# Antibody Fv mutations against a Rhodopirellula SseB N-terminal domain-containing protein

Target sequence: MPADSDLNTNECRTAIQQRDAASLADCLMAHSYVLIHLRDEDDSDELGALTAELDGSPYLVAFTGQSSAAEFVELRADLFGDDEVGGFIVDGETLLDYIAEGYGLLLNADLKSMCRVDSELVSDVLDELNLD

Starting Fv, numbered sequentially along each chain: VH: DVQLQESGPSLVKPSQTLSLTCSVTGDSVSNFVWSWIRKFPGNRLEYMGYVEYDGSTYYNPSLKSRISITRDTSKNQYYLDLNSVTTEDTATYYCANLGGDYWGQGTLVTVSA VL: DIVLTQSPATLSVTPGNSVSLSCRASQSIKVILHWYQQKSHESPRLLIKFADKLESGIPSRFSGSGSGTDFTLSINSVETEDFGMYFCQQVRKNPRTFGGGTKLEIK

Backbone model:
């Protein structure tokens, strides 16, 4: 099982604390991520990734590995119950593309390795990478 | 890295409100789901409740009419208020994150006339 | 509420011997059970998540097993720093609940 240490939260935390968009862009682009969605029943072709609201601001929830995503789902069994929980793997560029306008990024929610990137810093990372 | 410290009174009279503070250092209080847990004499642990990222809460049904958990992101703190205490609320109170990775040292609160 | 019953309540052991601590749930919690150690005058310390996942920094003499309703914490070759209280916790359903604890003491 790949370990979550590949992203090393200390490196990402330093870039976030310093608001260093270039270093954060490098950190995010070097890895793959897991996004979580609940399986839709019959109702639509909408497939949404899990989001959360922190201090009134929305965040895309993503995980730095399949083991981290699984740990979160099991830690938050109160939220998921017995429902089948799906996930999919994206690279860093695709991850950033999944972040809706005005959203931040929350990596490894509820886990010791959690990293939080507010929407302004996400925007700065997108600018650094010339992504819109 | 993350450290938690409980503070508040060590003695509270029956019928009063028990108010405790958990001070968080090493990370933002906004970055975790935070809980209060208490340990009664005789080593029984009770999970009291938690506050979510968005400020919403879960409270143990045994306490729901008496308990309030709040936070102040500007002070990097979260709080426990337990109303209408009795001697049965005498316990050591702990703050902790939801995952159980970080715990405060605990603070003994005695409820006595 | 899901009740966790820990046994025995007290376990006396000579250092160097191995022990097993039991935690039984009143209904299935799958593998969603954690083990904590608490020494005198200290806060709880997370040892094992999800029945058998040893936390970083915890000595390999600790191990966990079980699923459903029956869970075991094993300590191979108990050392003097291992004495104290051990609690299981289920996180499958709210309210999250703890077992009554097992006190591990020197024989």

All structures and binding outcomes here are computed, and none comes from a laboratory assay.

## Trial 1: heavy-chain N31P

In a word, the prediction for N31P is better, and it becomes the reference. In CDR-H1, Asn31 rests only against target Met114, whereas proline also reaches Leu54 and Arg116. Heavy-chain Ser30 loses its hydrogen bond to target Asp55, but heavy-chain Val29 picks up target Ile16 and Gln17, and heavy-chain Tyr53 picks up target Leu106. The rigid, nonpolar ring probably suits this largely hydrophobic patch and may steady the loop.

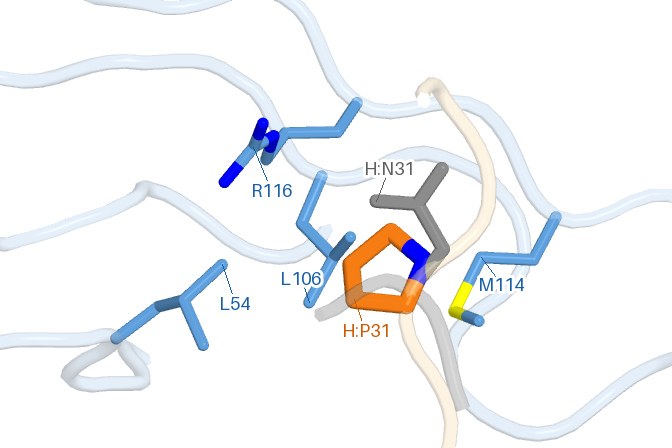
Heavy-chain N31P, with the old side chain gray, the new one orange, and target Leu54, Leu106, Met114 and Arg116 blue. Each close-up shows one of several predicted models, with close polar atoms joined by dashes; a bond that most other predictions lack is treated as absent in the text.

## Trial 2: light-chain I32L

The predicted effect of I32L on target engagement is negligible, so the reference stays. Both isomers lie against target Glu74 from CDR-L1, and neither can hydrogen-bond to its carboxylate.

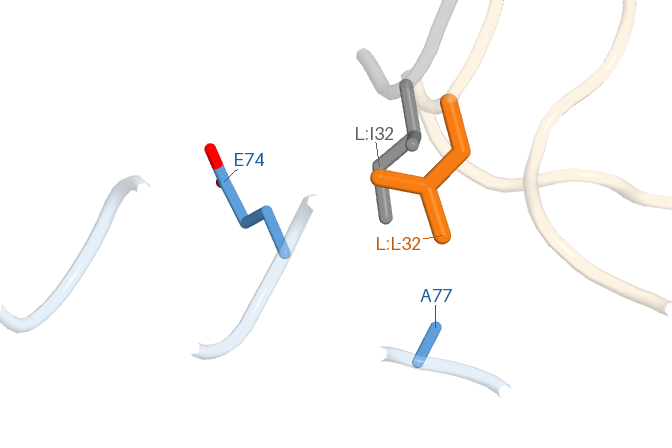
Light-chain I32L with target Glu74 and Ala77.

## Trial 3: light-chain N94A

Compared with the reference, N94A shows no change in modelled affinity and is not kept. Asn94 in CDR-L3 only grazes target Asp78, and alanine makes no lasting contact, so the amide appears to contribute little.

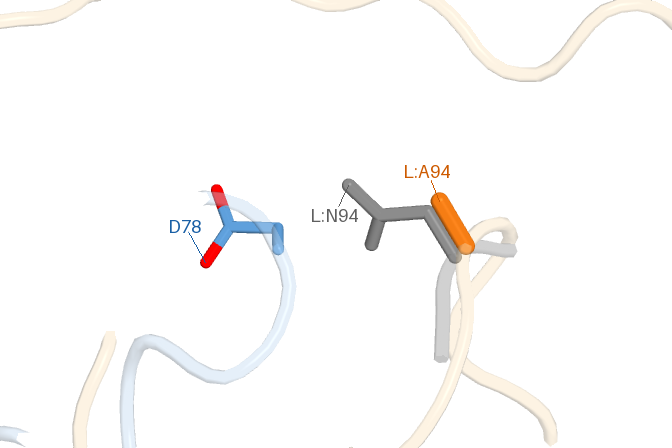
Light-chain N94A with target Asp78.

## Trial 4: heavy-chain P31N and light-chain I32E

P31N/I32E is predicted to be a far poorer binder and is dropped. The restored Asn31 keeps target Met114 and hydrogen-bonds to Arg116 but gives up Leu54, while heavy-chain Val29 leaves target Ile16 and Gln17. Glu32 sets an acid against target Glu74. New polar contacts elsewhere, including a salt bridge from light-chain Glu55 to target Lys112, do not compensate. Trial 1 suggests that losing proline costs something, and charge repulsion may add to it, but I32E is not tested alone.

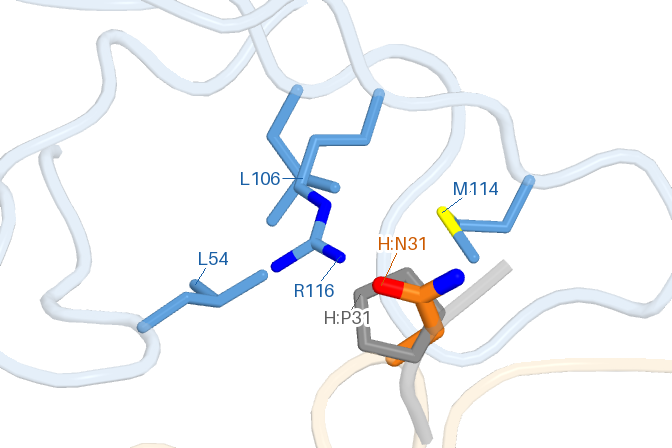
Heavy-chain P31N with target Leu54, Leu106, Met114 and Arg116.

## Trial 5: heavy-chain S30G/G99D

The S30G/G99D variant is expected to bind far less tightly, leaving the reference unchanged. In the reference, Ser30 hydrogen-bonds to target Arg13 and the Met114 backbone, while Gly99 in CDR-H3 just brushes target Leu75. The variant cannot be placed reliably on the target, so its contacts are unknown. Losing the hydroxyl or putting a charge beside the leucine could each be responsible.

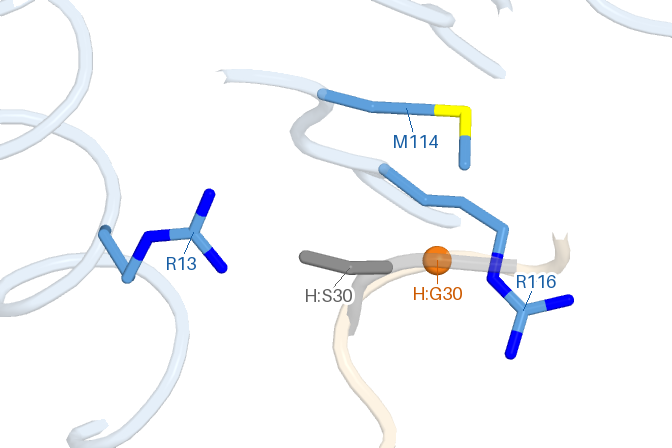
Heavy-chain S30G with target Arg13, Met114 and Arg116.

## Trial 6: heavy-chain D54T

The computed verdict on D54T is much worse, and it is discarded. Asp54 in CDR-H2 lies against target Glu53, and their backbones share a hydrogen bond. Threonine removes the close pairing of like charges but hardly reaches Glu53. The backbone bond seems to outweigh the repulsion, and a β-branched residue may disfavor the loop shape that forms it.

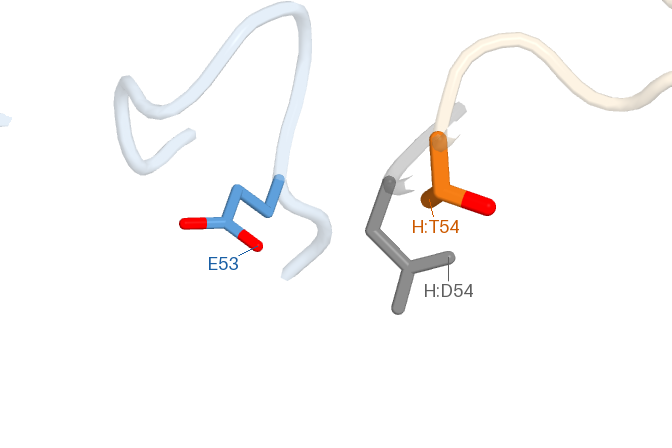
Heavy-chain D54T with target Glu53.

## Trial 7: heavy-chain V33R and light-chain I32N

With V33R/I32N, predicted engagement is comparable to the reference, which stands. Val33 in CDR-H1 only skims target Arg76 and Asp110. Arginine forms a salt bridge with Asp110 but presses against the like-charged Arg76. Asn32 replaces nonpolar contact with hydrogen bonds to target Glu74 and its backbone. Meanwhile, heavy-chain Tyr50 loses its bond to target Asp78, and heavy-chain Leu98 leaves target Arg76. Gains and losses plausibly cancel.

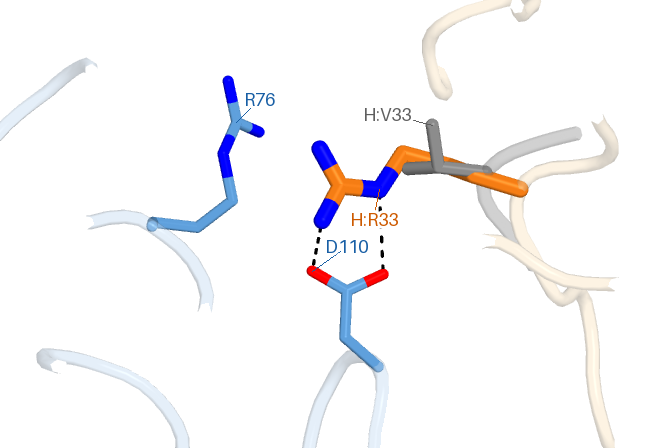
Heavy-chain V33R with target Arg76 and Asp110.

## Trial 8: heavy-chain Y102V

Y102V shows a large loss of predicted affinity and is set aside. Tyr102 in CDR-H3 lies against target Lys112, while valine holds no stable contact. An aromatic face can cover a lysine's aliphatic stem and attract its charge, and valine is probably too short to substitute. Light-chain Glu55 gains a salt bridge to the same lysine without rescuing the design.

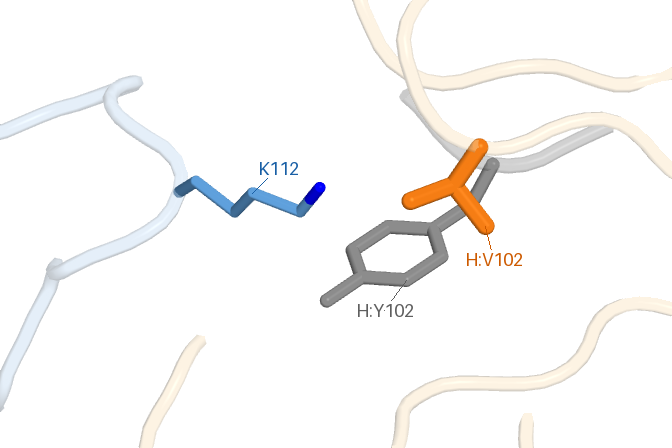
Heavy-chain Y102V with target Lys112.

## Trial 9: light-chain R92K

R92K is likely on par with the reference in the model and is not adopted. Lysine preserves the salt bridge that Arg92 makes from CDR-L3 to target Asp82.

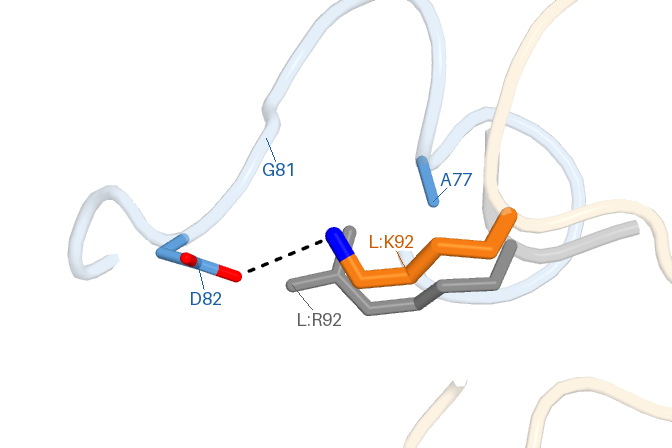
Light-chain R92K with target Ala77, Gly81 and Asp82.

## Trial 10: heavy-chain Y102W

The Y102W variant is expected to bind about as well as the reference, so tyrosine stays. Tryptophan also covers target Lys112. Set beside the valine result, this suggests that a ring matters and that extra ring area adds little.

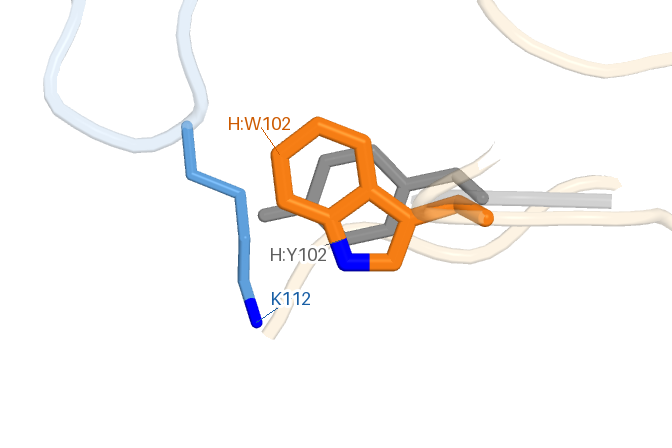
Heavy-chain Y102W with target Lys112.

## Trial 11: light-chain R92Q

The prediction for R92Q is neutral, and arginine is retained. Glutamine gives up the salt bridge to target Asp82 and makes only glancing contact with Ala77, Asp78 and Asp82. The bridge therefore seems dispensable, perhaps because water competes for both charges.

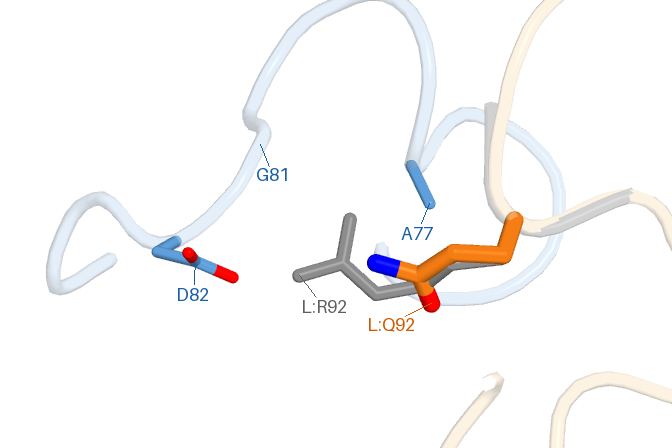
Light-chain R92Q with target Ala77, Gly81 and Asp82.

## Trial 12: heavy-chain Y102F and light-chain V91T

Y102F/V91T improves predicted engagement and becomes the reference. Phenylalanine keeps the ring against target Lys112 without tyrosine's hydroxyl. Thr91 in CDR-L3, like the valine before it, only lightly meets target Leu75 and Ala77. These unchanged contacts do not explain the gain, and neither mutation can be credited alone.

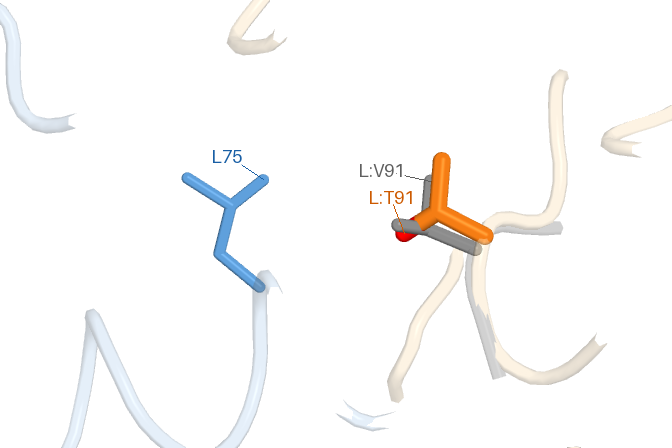
Light-chain V91T with target Leu75.

## Trial 13: light-chain I32S

I32S shows a gain in modelled affinity and is carried forward. In the current reference, Ile32 makes only faint contact with target Glu74 and Ala77, whereas serine hydrogen-bonds to Glu74. Light-chain Arg92 also settles against target Ala77 and bonds to the Gly81 backbone, although heavy-chain Val29 loses contact with target Arg13. A small donor probably suits this acid better than a hydrocarbon does. Asparagine also bonds here in trial 7, where V33R may mask a benefit.

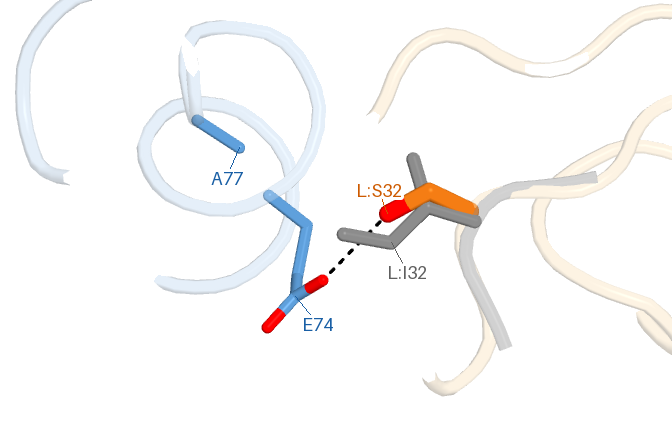
Light-chain I32S with target Glu74 and Ala77.

## Trial 14: light-chain N94L

N94L is predicted to match the reference and is not taken up. Leucine lies more fully against target Asp78 than asparagine does, and heavy-chain Val29 regains target Arg13. Nonpolar contact with a carboxylate presumably offers little, and alanine is equally neutral here.

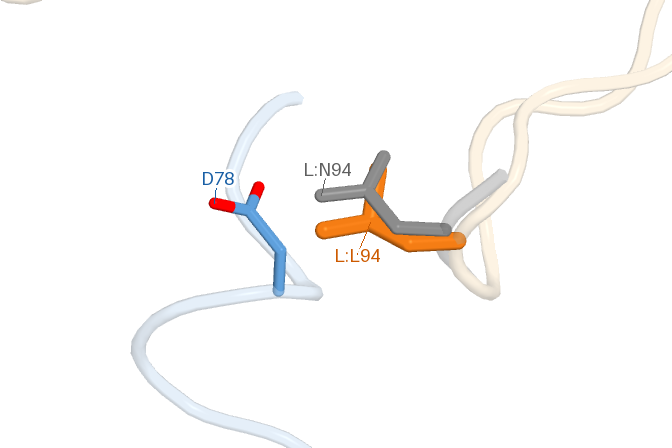
Light-chain N94L with target Asp78.

## Trial 15: heavy-chain V33W

The V33W variant is expected to bind far more weakly, so valine remains. Where Val33 grazes target Asp110, Trp33 leans on Arg76 and Asp110 and adds a backbone hydrogen bond to the latter. Heavy-chain Phe32 gains target Leu111, but heavy-chain Asp54 loses its backbone bond to target Glu53, as in trial 6. The rigid indole may displace CDR-H2 in a way that the flexible arginine of trial 7 does not.

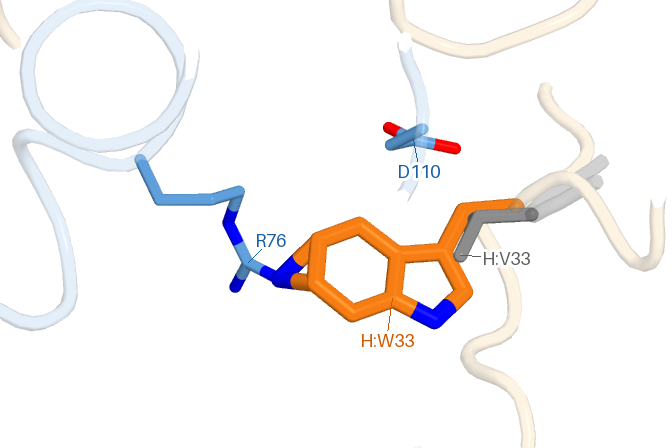
Heavy-chain V33W with target Arg76 and Asp110.

## The resulting design and what the target favors

The best design comes from trial 13 and carries heavy-chain N31P/Y102F and light-chain I32S/V91T. It is predicted to bind far better than the starting Fv, with a confidently modelled interface.

Final sequence: VH: DVQLQESGPSLVKPSQTLSLTCSVTGDSVSPFVWSWIRKFPGNRLEYMGYVEYDGSTYYNPSLKSRISITRDTSKNQYYLDLNSVTTEDTATYYCANLGGDFWGQGTLVTVSA VL: DIVLTQSPATLSVTPGNSVSLSCRASQSIKVSLHWYQQKSHESPRLLIKFADKLESGIPSRFSGSGSGTDFTLSINSVETEDFGMYFCQQTRKNPRTFGGGTKLEIK

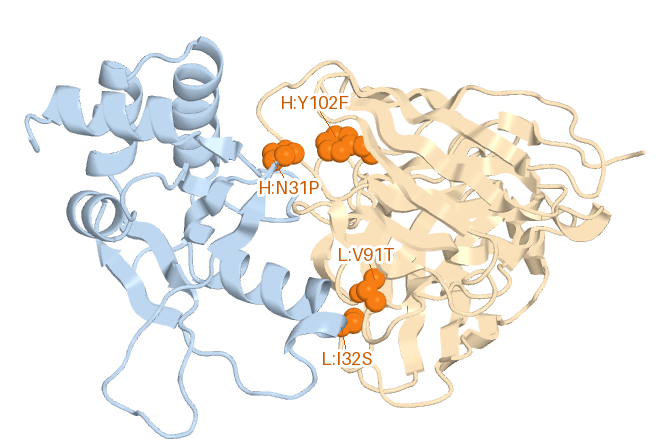
The final complex, with the target pale blue, the binder pale orange and the side chains that differ from the start as orange spheres.

On the heavy chain, the predictions favor proline at 31, which joins Tyr53 on target Leu54, Leu106 and Met114. They also favor Asp54 with its backbone paired to target Glu53, and an aromatic ring at 102 against target Lys112. On the light chain, they favor a small hydrogen-bond donor at 32 facing target Glu74, while positions 92 and 94 tolerate varied side chains.

The modelled interface also includes salt bridges that no trial tests directly. Heavy-chain Asp27, Glu52 and Arg71 pair with target Arg13, Arg76 and Asp55, respectively, and light-chain Lys49 and Arg96 pair with target Glu71 and Asp78.

The predictions disfavor heavy-chain tryptophan at 33, threonine at 54 and valine at 102. Heavy-chain S30G/G99D and an acid at light-chain 32 also warrant caution, though their evidence comes only from paired mutations. Added contacts appear worthwhile only when the existing hydrophobic packing and backbone pairing survive.